Client: My target is a KH type-2 domain-containing protein from unclassified Candidatus Pelagibacter.

Target sequence: MSKSKFFAEITREAIFRFTNQEIPYQTNVITQKVIRTKSVKIYQNLVVKNKNQQRIIIGKSGKMLKLIGQYSRKQLEEILKSKVHLFLNVIVGN

Starting minibinder: QDEIVREFEINLNGRKYHVYIYYDDGEYEAVVWNLALGQAYVLSDEKGLTESELLEKLIEIIEEE

A model of the two together, with the target as the first chain:
């Protein structure tokens, strides 16, 4: 498994932890960019089926997305032994 | 539990963004979203950042779009 797919699976696990029903199975996580300097910047797209699922993943006041991102970032920091800045972009895919 | 420390709206590059800043256990995190574009960003902080410094990082990220 590529590093890119591995990082995406870490975030996908976070989605499974905080969301329910069909959403974790219908959300695709794609790592778009990884920049390694003194820290690691990881950019990922969360591709959802429709705007309703986008609203659910973001959550009220962005709290769901914050929980997902915080969990994934901390897991990635533990695995990479480096400071991680995680950038998530929730988009509706066709 | 996380608390919303500050929430506000900003206008950058002709777009309106909703900003929520959270503080929990020594860390600031921000969630920025633009409903018109269907985008949301979560910025992880670096420990020791002030609220002002986090806002500056948010603006930088938004402008990279």
């Amino acid at each position: 498994m590529s590093k890119s797919k591995f990082f995406a699976e870490i975030t996908r696990e976070a989605i499974f932890r905080f969301t329910n029903q069909e959403i974790p199975y219908q959300t695709n996580v794609i790592t778009q960019k990884v920049i390694r300097t003194k820290s690691v910047k990881i950019y990922q797209n969360l591709v959802v089926k429709n705007k309703n699922q986008q609203r659910i993943i973001i959550g009220k006041s962005g709290k769901m997305l914050k929980l997902i991102g915080q969990y994934s970032r901390k897991q990635l920091e533990e695995i990479l032994k480096s400071k991680v800045h995680l950038f998530l972009n929730v988009i509706v895919g066709n | 539990q996380d608390e919303i420390v500050r929430e506000f709206e900003i206008n950058l590059n002709g777009r309106k963004y909703h900003v929520y800043i959270y503080y929990d256990d020594g860390e600031y995190e921000a969630v920025v979203w633009n409903l018109a574009l269907g985008q949301a960003y979560v910025l992880s902080d670096e420990k020791g950042l002030t609220e002002s410094e986090l806002l500056e990082k948010l603006i930088e990220i938004i402008e990279e779009e």

Consultant: All the structures and binding effects we discuss are computed predictions, not measurements.

Client: Suppose someone swaps in Gln39Asn on the binder's fourth strand. Is that an upgrade for binding?

Consultant: No, the prediction is more of a wash. Gln39 only grazes the target's Gln54, Asn89 and Val90, and the shorter Asn still brushes the latter two, so little seems at stake. The starting design remains our reference.

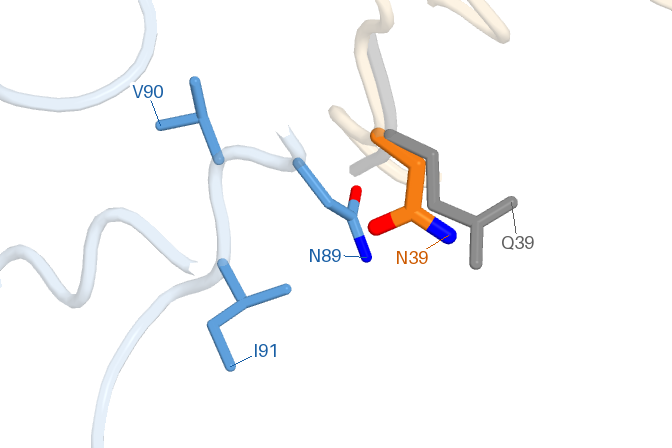
Gln39Asn near the target's Asn89 and Val90, with the old side chain gray, the new one orange and target residues blue. Dashes in these pictures mark polar contacts in a single prediction; some don't hold up in repeat predictions, and the text doesn't count them.

Client: Does Ser44Glu, further along that strand, weaken binding?

Consultant: Yes, it is predicted to. Ser44 hydrogen-bonds to the target's Arg73. Glu might seem a natural partner for arginine, but the variant finds no reliable docking position, perhaps because space is tight.

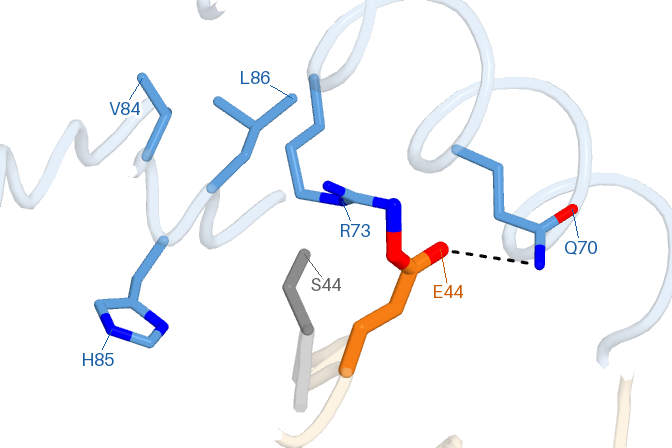
Ser44Glu with the target's Gln70, Arg73 and Leu86.

Client: Tighter or looser binding after Ile61Phe, in the binder's helix?

Consultant: Neither, really, as modelled. Ile rests against the target's Phe87, and the ring also reaches its Lys41 and His85. Meanwhile, binder Glu29 loses its salt bridge to target Lys66. The reference stands.

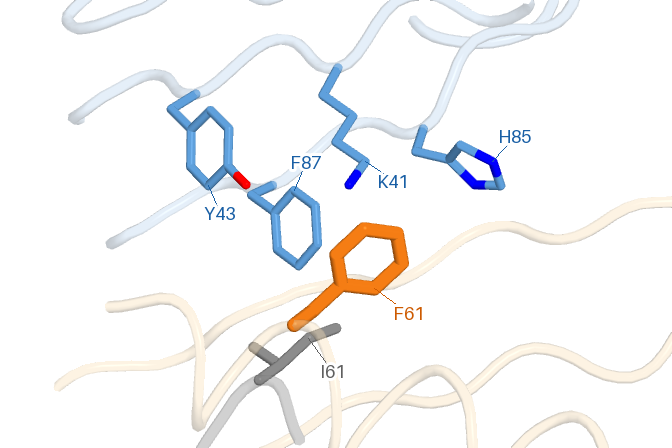
Ile61Phe with the target's Lys41, His85 and Phe87.

Client: So if I introduce Ala40Lys in the fourth strand, does binding go down?

Consultant: Yes, predicted binding drops. Ala40 nestles against the target's Ile58, whereas with Lys the placement becomes uncertain. A long, charged chain probably fits this nonpolar spot poorly.

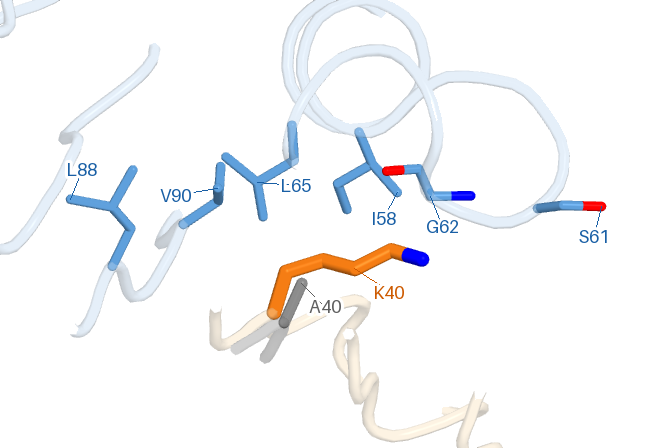
Ala40Lys with the target's Ile58, Leu65 and Val90.

Client: Would Val42Lys, on the same strand, be an upgrade?

Consultant: No, a predicted downgrade. Val42 lies against the target's Leu65 and Lys66, and Lys leaves no convincing bound arrangement. Burying a positive charge beside another is the likely cost.

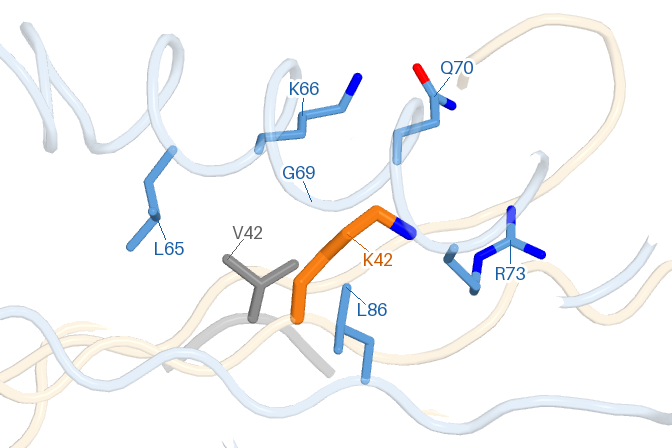
Val42Lys with the target's Leu65, Lys66 and Arg73.

Client: Do Tyr20His, Tyr22Phe and Glu27Gln, in the second and third strands, together weaken binding?

Consultant: No, modelled binding looks unaffected. His20 lets go of the target's Ser61, Phe22 stays against its Lys66 but lacks the hydroxyl that bonded to Ser61's backbone, and neutral Gln27 gives up the salt bridge to its Arg73. These links appear dispensable, but we keep the reference.

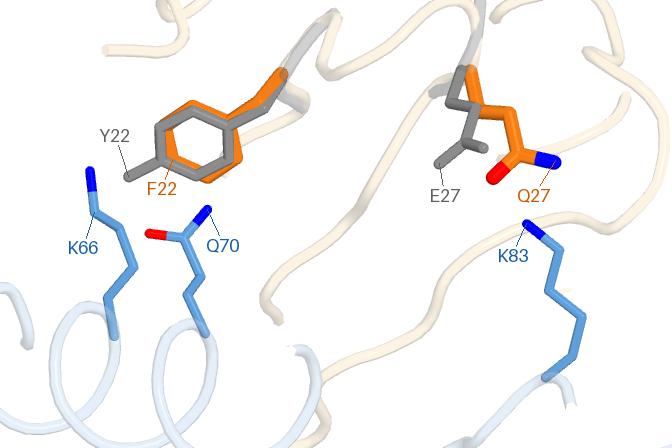
Tyr22Phe and Glu27Gln with the target's Lys66 and Gln70, the old binder overlaid on the new pose.

Client: Tighter or looser after Glu29Val, in the third strand?

Consultant: Much tighter, by prediction. Glu29 forms salt bridges with the target's Lys66 and Arg73 and a hydrogen bond with its Gln70. Val simply leans on Lys66 and Gln70, while binder Tyr22 and Asp24 gain hydrogen bonds to the target. A compact, strand-friendly side chain may seat better against their carbon stems, without the cost of stripping water from a charge. This becomes the reference.

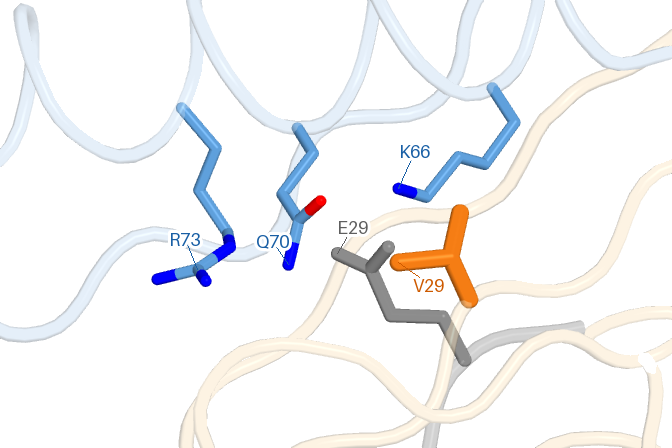
Glu29Val with the target's Lys66, Gln70 and Arg73.

Client: If I introduce Gly38Lys and Val42Leu in the fourth strand, plus Glu46Pro in the following loop, does binding go down?

Consultant: Yes, it drops sharply in the prediction. Lys38 keeps the backbone bond to the target's Gln54. Leu42 shifts from the target's Leu65 and Leu88 toward Lys66 and Gly69, losing its backbone pairing with Leu88, and Pro46 forfeits a salt bridge to target Lys83. Disturbed strand pairing may matter, but no single swap can be blamed.

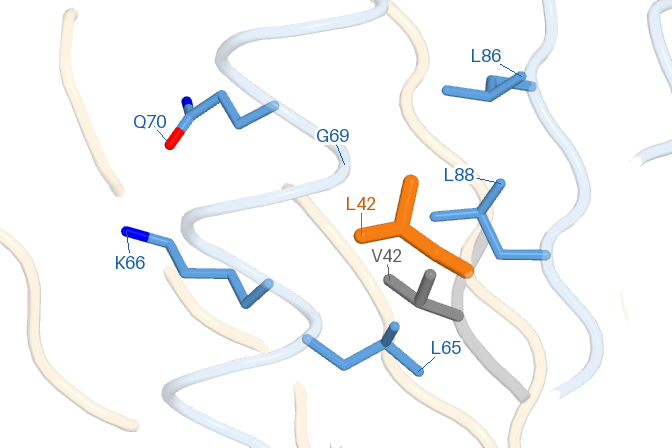
Val42Leu with the target's Leu65, Lys66, Gly69 and Leu88.

Client: Suppose someone combines Ala36Thr, in a loop, with Leu43Tyr and Ser44Asp in the fourth strand. An upgrade?

Consultant: No, a large computed downgrade. Thr36 loses a faint touch on the target's Lys51, and Tyr43 stays on its Phe87. Asp44 gains a salt bridge to target Arg73 but loses the backbone pairing with Leu86. That may be a poor trade, though the swaps aren't separated.

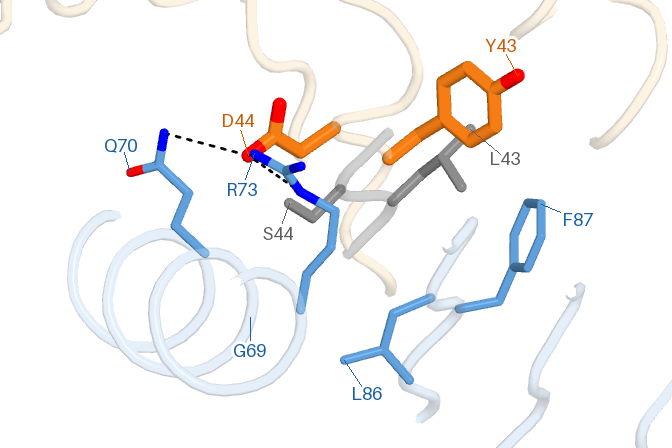
Ser44Asp and Leu43Tyr with the target's Arg73, Leu86 and Phe87.

Client: Does Asp45Ala, in the fourth strand, with Lys57Glu and Ile61Phe in the helix, weaken binding?

Consultant: No, it greatly strengthens predicted binding. Ala45 keeps the backbone bond to the target's Arg73 but drops a hydrogen bond to its His85. Glu57 still bonds to His85 and now meets target Phe87, while Phe61, like Ile, covers the target's Tyr43 and Phe87. Binder Glu46 gains backbone pairing with target Val84, possibly extending the shared sheet. Ile61Phe alone was neutral earlier, and the credit can't be assigned. All three enter the reference.

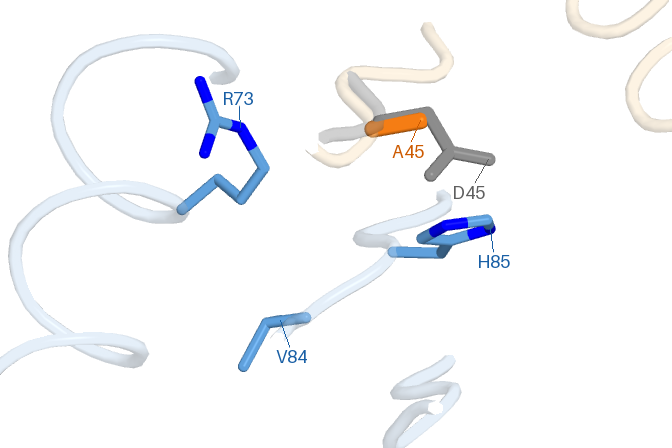
Asp45Ala with the target's Arg73, Val84 and His85.

Client: Tighter or looser after Ala40Met?

Consultant: Looser, the prediction says. Met keeps the target's Ile58 and the backbone pairing with its Val90, but trades Val90 packing for Leu65, which binder Val31 then loses. Since Lys also fares poorly here, size is the probable problem.

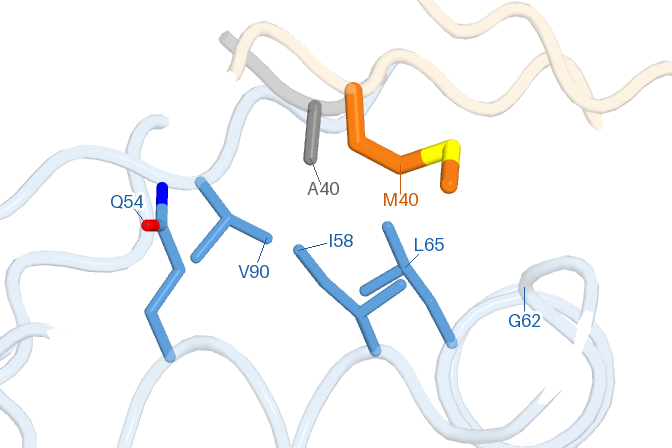
Ala40Met with the target's Ile58, Leu65 and Val90.

Client: So if I introduce Glu46Pro by itself, does binding go down?

Consultant: No, modelled binding goes up. Pro gives up hydrogen bonds to the target's Val84 and His85, yet sits against Lys83, Val84 and His85. Its ring may stiffen the loop in a useful shape. The earlier poor showing came with other swaps and a different reference. Pro46 is carried forward.

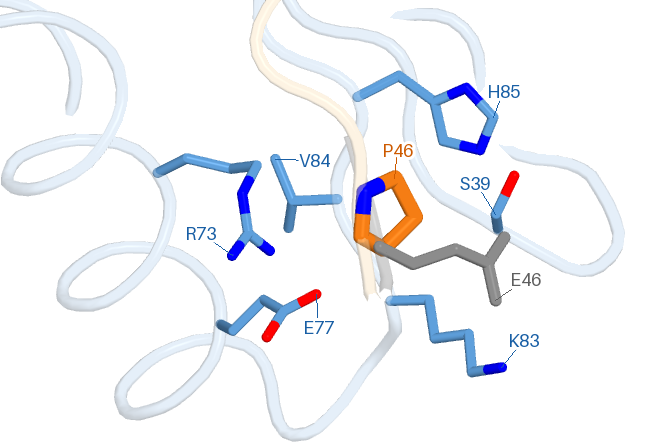
Glu46Pro with the target's Lys83, Val84 and His85.

Client: Would Ser44Val be an upgrade?

Consultant: No, a computed downgrade. Val preserves the backbone pairing with the target's Leu86 and adds contact with Gln70, but cannot hydrogen-bond to Arg73. Taken with Glu and Asp, this suggests the site prefers something small, polar and uncharged.

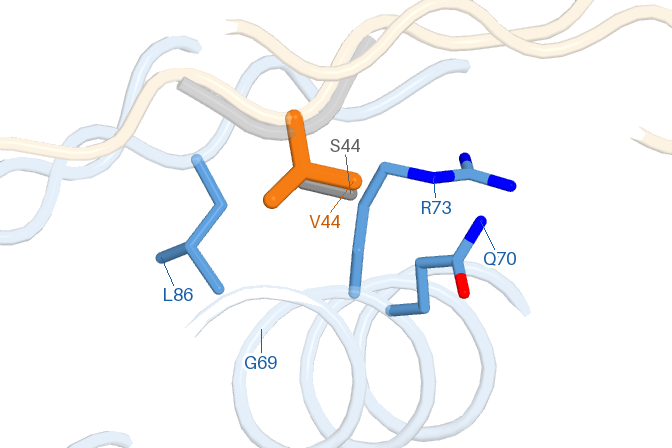
Ser44Val with the target's Gly69, Gln70, Arg73 and Leu86.

Client: Does Trp33Leu, in the third strand, with Tyr41Phe and Val42Leu in the fourth, weaken binding?

Consultant: No, predicted binding looks unaffected. Leu33 keeps the target's Ile58 but misses Ser61 and Gly62, and Phe41 stays against its Asn89. This time Leu42 retains target Leu65 and the pairing with Leu88, so it can evidently be accommodated. The reference is unchanged.

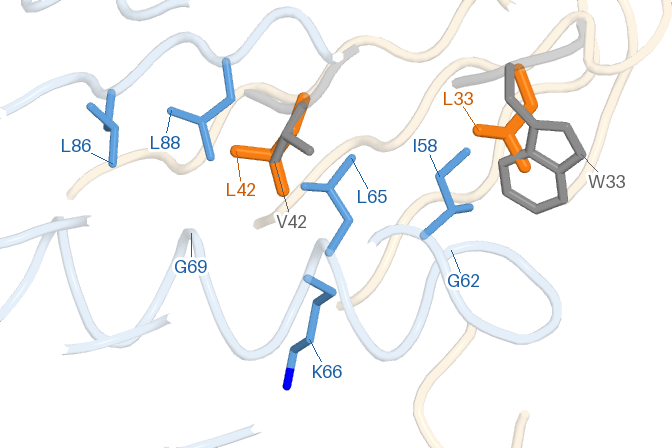
Val42Leu and Trp33Leu with the target's Ile58, Leu65 and Leu88.

Client: Tighter or looser after Val31Ile, also in the third strand, with Trp33Leu and Ser44Val?

Consultant: Looser, as computed. Ile31 loses the target's Leu65, Leu33 holds only its Ile58, and Val44 again lacks the hydrogen bond to Arg73. Ser44Val is unfavorable alone, so it may account for the decline.

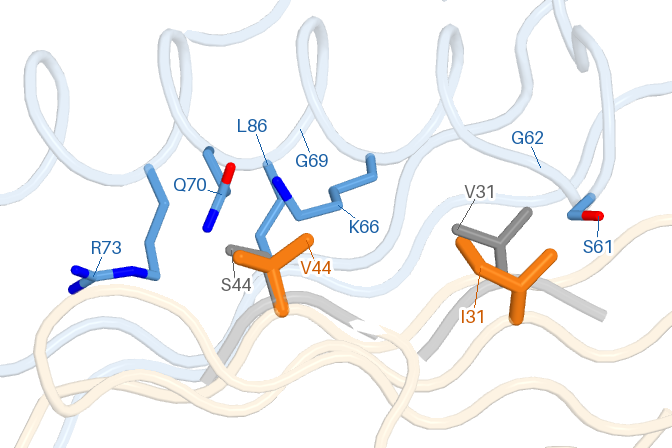
Ser44Val and Val31Ile with the target's Gly62, Lys66 and Arg73.

Client: If I introduce Val31Ile, Ser44Asn and Phe61Leu, does binding go down?

Consultant: Yes, the predicted drop is steep. Ile31 again misses the target's Leu65, and Asn44 bonds to the backbone of its Gln70 instead of to Arg73. Leu61 keeps the target's Tyr43 and Phe87 but falls short of Leu88 and Asn89. Any of these could contribute.

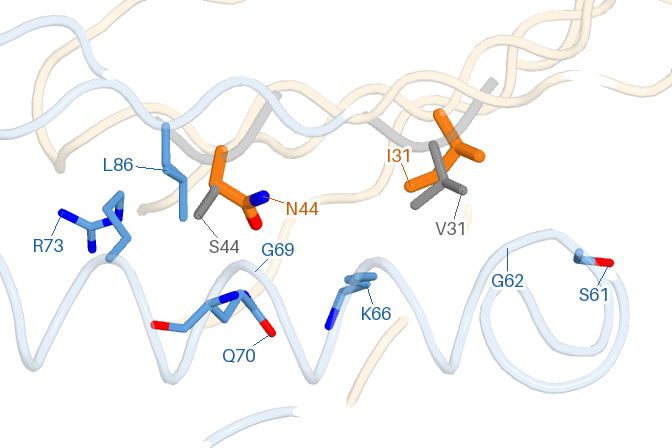
Ser44Asn and Val31Ile with the target's Gly62, Gln70 and Arg73.

Client: Suppose someone swaps in Asp2Pro, near the binder's N-terminus. Is that an upgrade?

Consultant: No, it is predicted to be a wash. Asp2 forms salt bridges with the target's Lys63 and Lys66, while Pro makes no lasting contact. Such exposed charge pairs probably add little, and the reference stays.

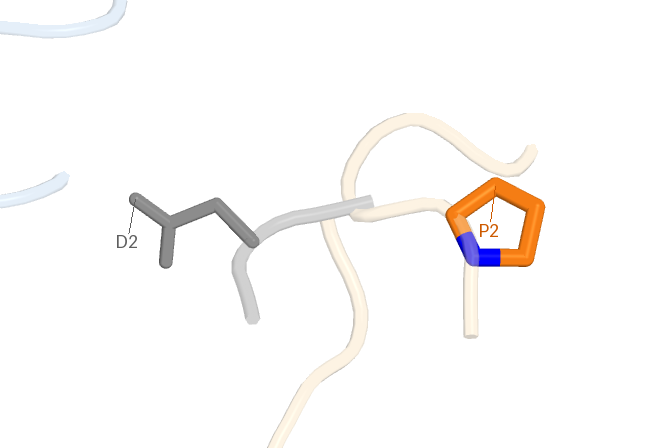
Asp2Pro with the old binder overlaid on the new pose and no target residue near enough to draw.

Client: Which design comes out best overall?

Consultant: The one carrying Glu29Val, Asp45Ala, Glu46Pro, Lys57Glu and Ile61Phe. It is predicted to bind far better than the start, with a confidently modelled interface.

Its sequence: QDEIVREFEINLNGRKYHVYIYYDDGEYVAVVWNLALGQAYVLSAPKGLTESELLEELIEFIEEE

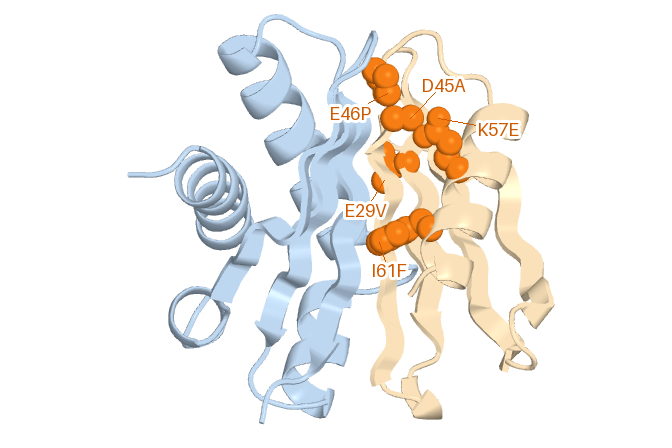
The final complex, with the target pale blue, the binder pale orange and side chains that differ from the start as orange spheres.

Client: What does this target want from a binder?

Consultant: The predictions favor a strand that pairs, through binder positions 40, 42 and 44, with the backbone of the target's Val90, Leu88 and Leu86. They prefer tiny Ala at 40, a nonpolar Val or possibly Leu at 42, and Ser at 44, bonded to target Arg73.

Alongside, they favor Val at 29 against the target's Lys66 and Gln70, nonpolar cover from binder 31 and 33 over its Leu65 and Ile58, and Pro at 46 by its His85. Binder Ala45, Glu57 and Phe61, near the target's His85 and Phe87, are supported as a set.

They argue against long side chains at 40, lysine at 42 and replacing Ser44. Salt bridges alone are a poor guide on this positively charged surface: those from binder positions 2 and 27 look expendable, and predicted binding improves greatly when Val replaces the charge at 29.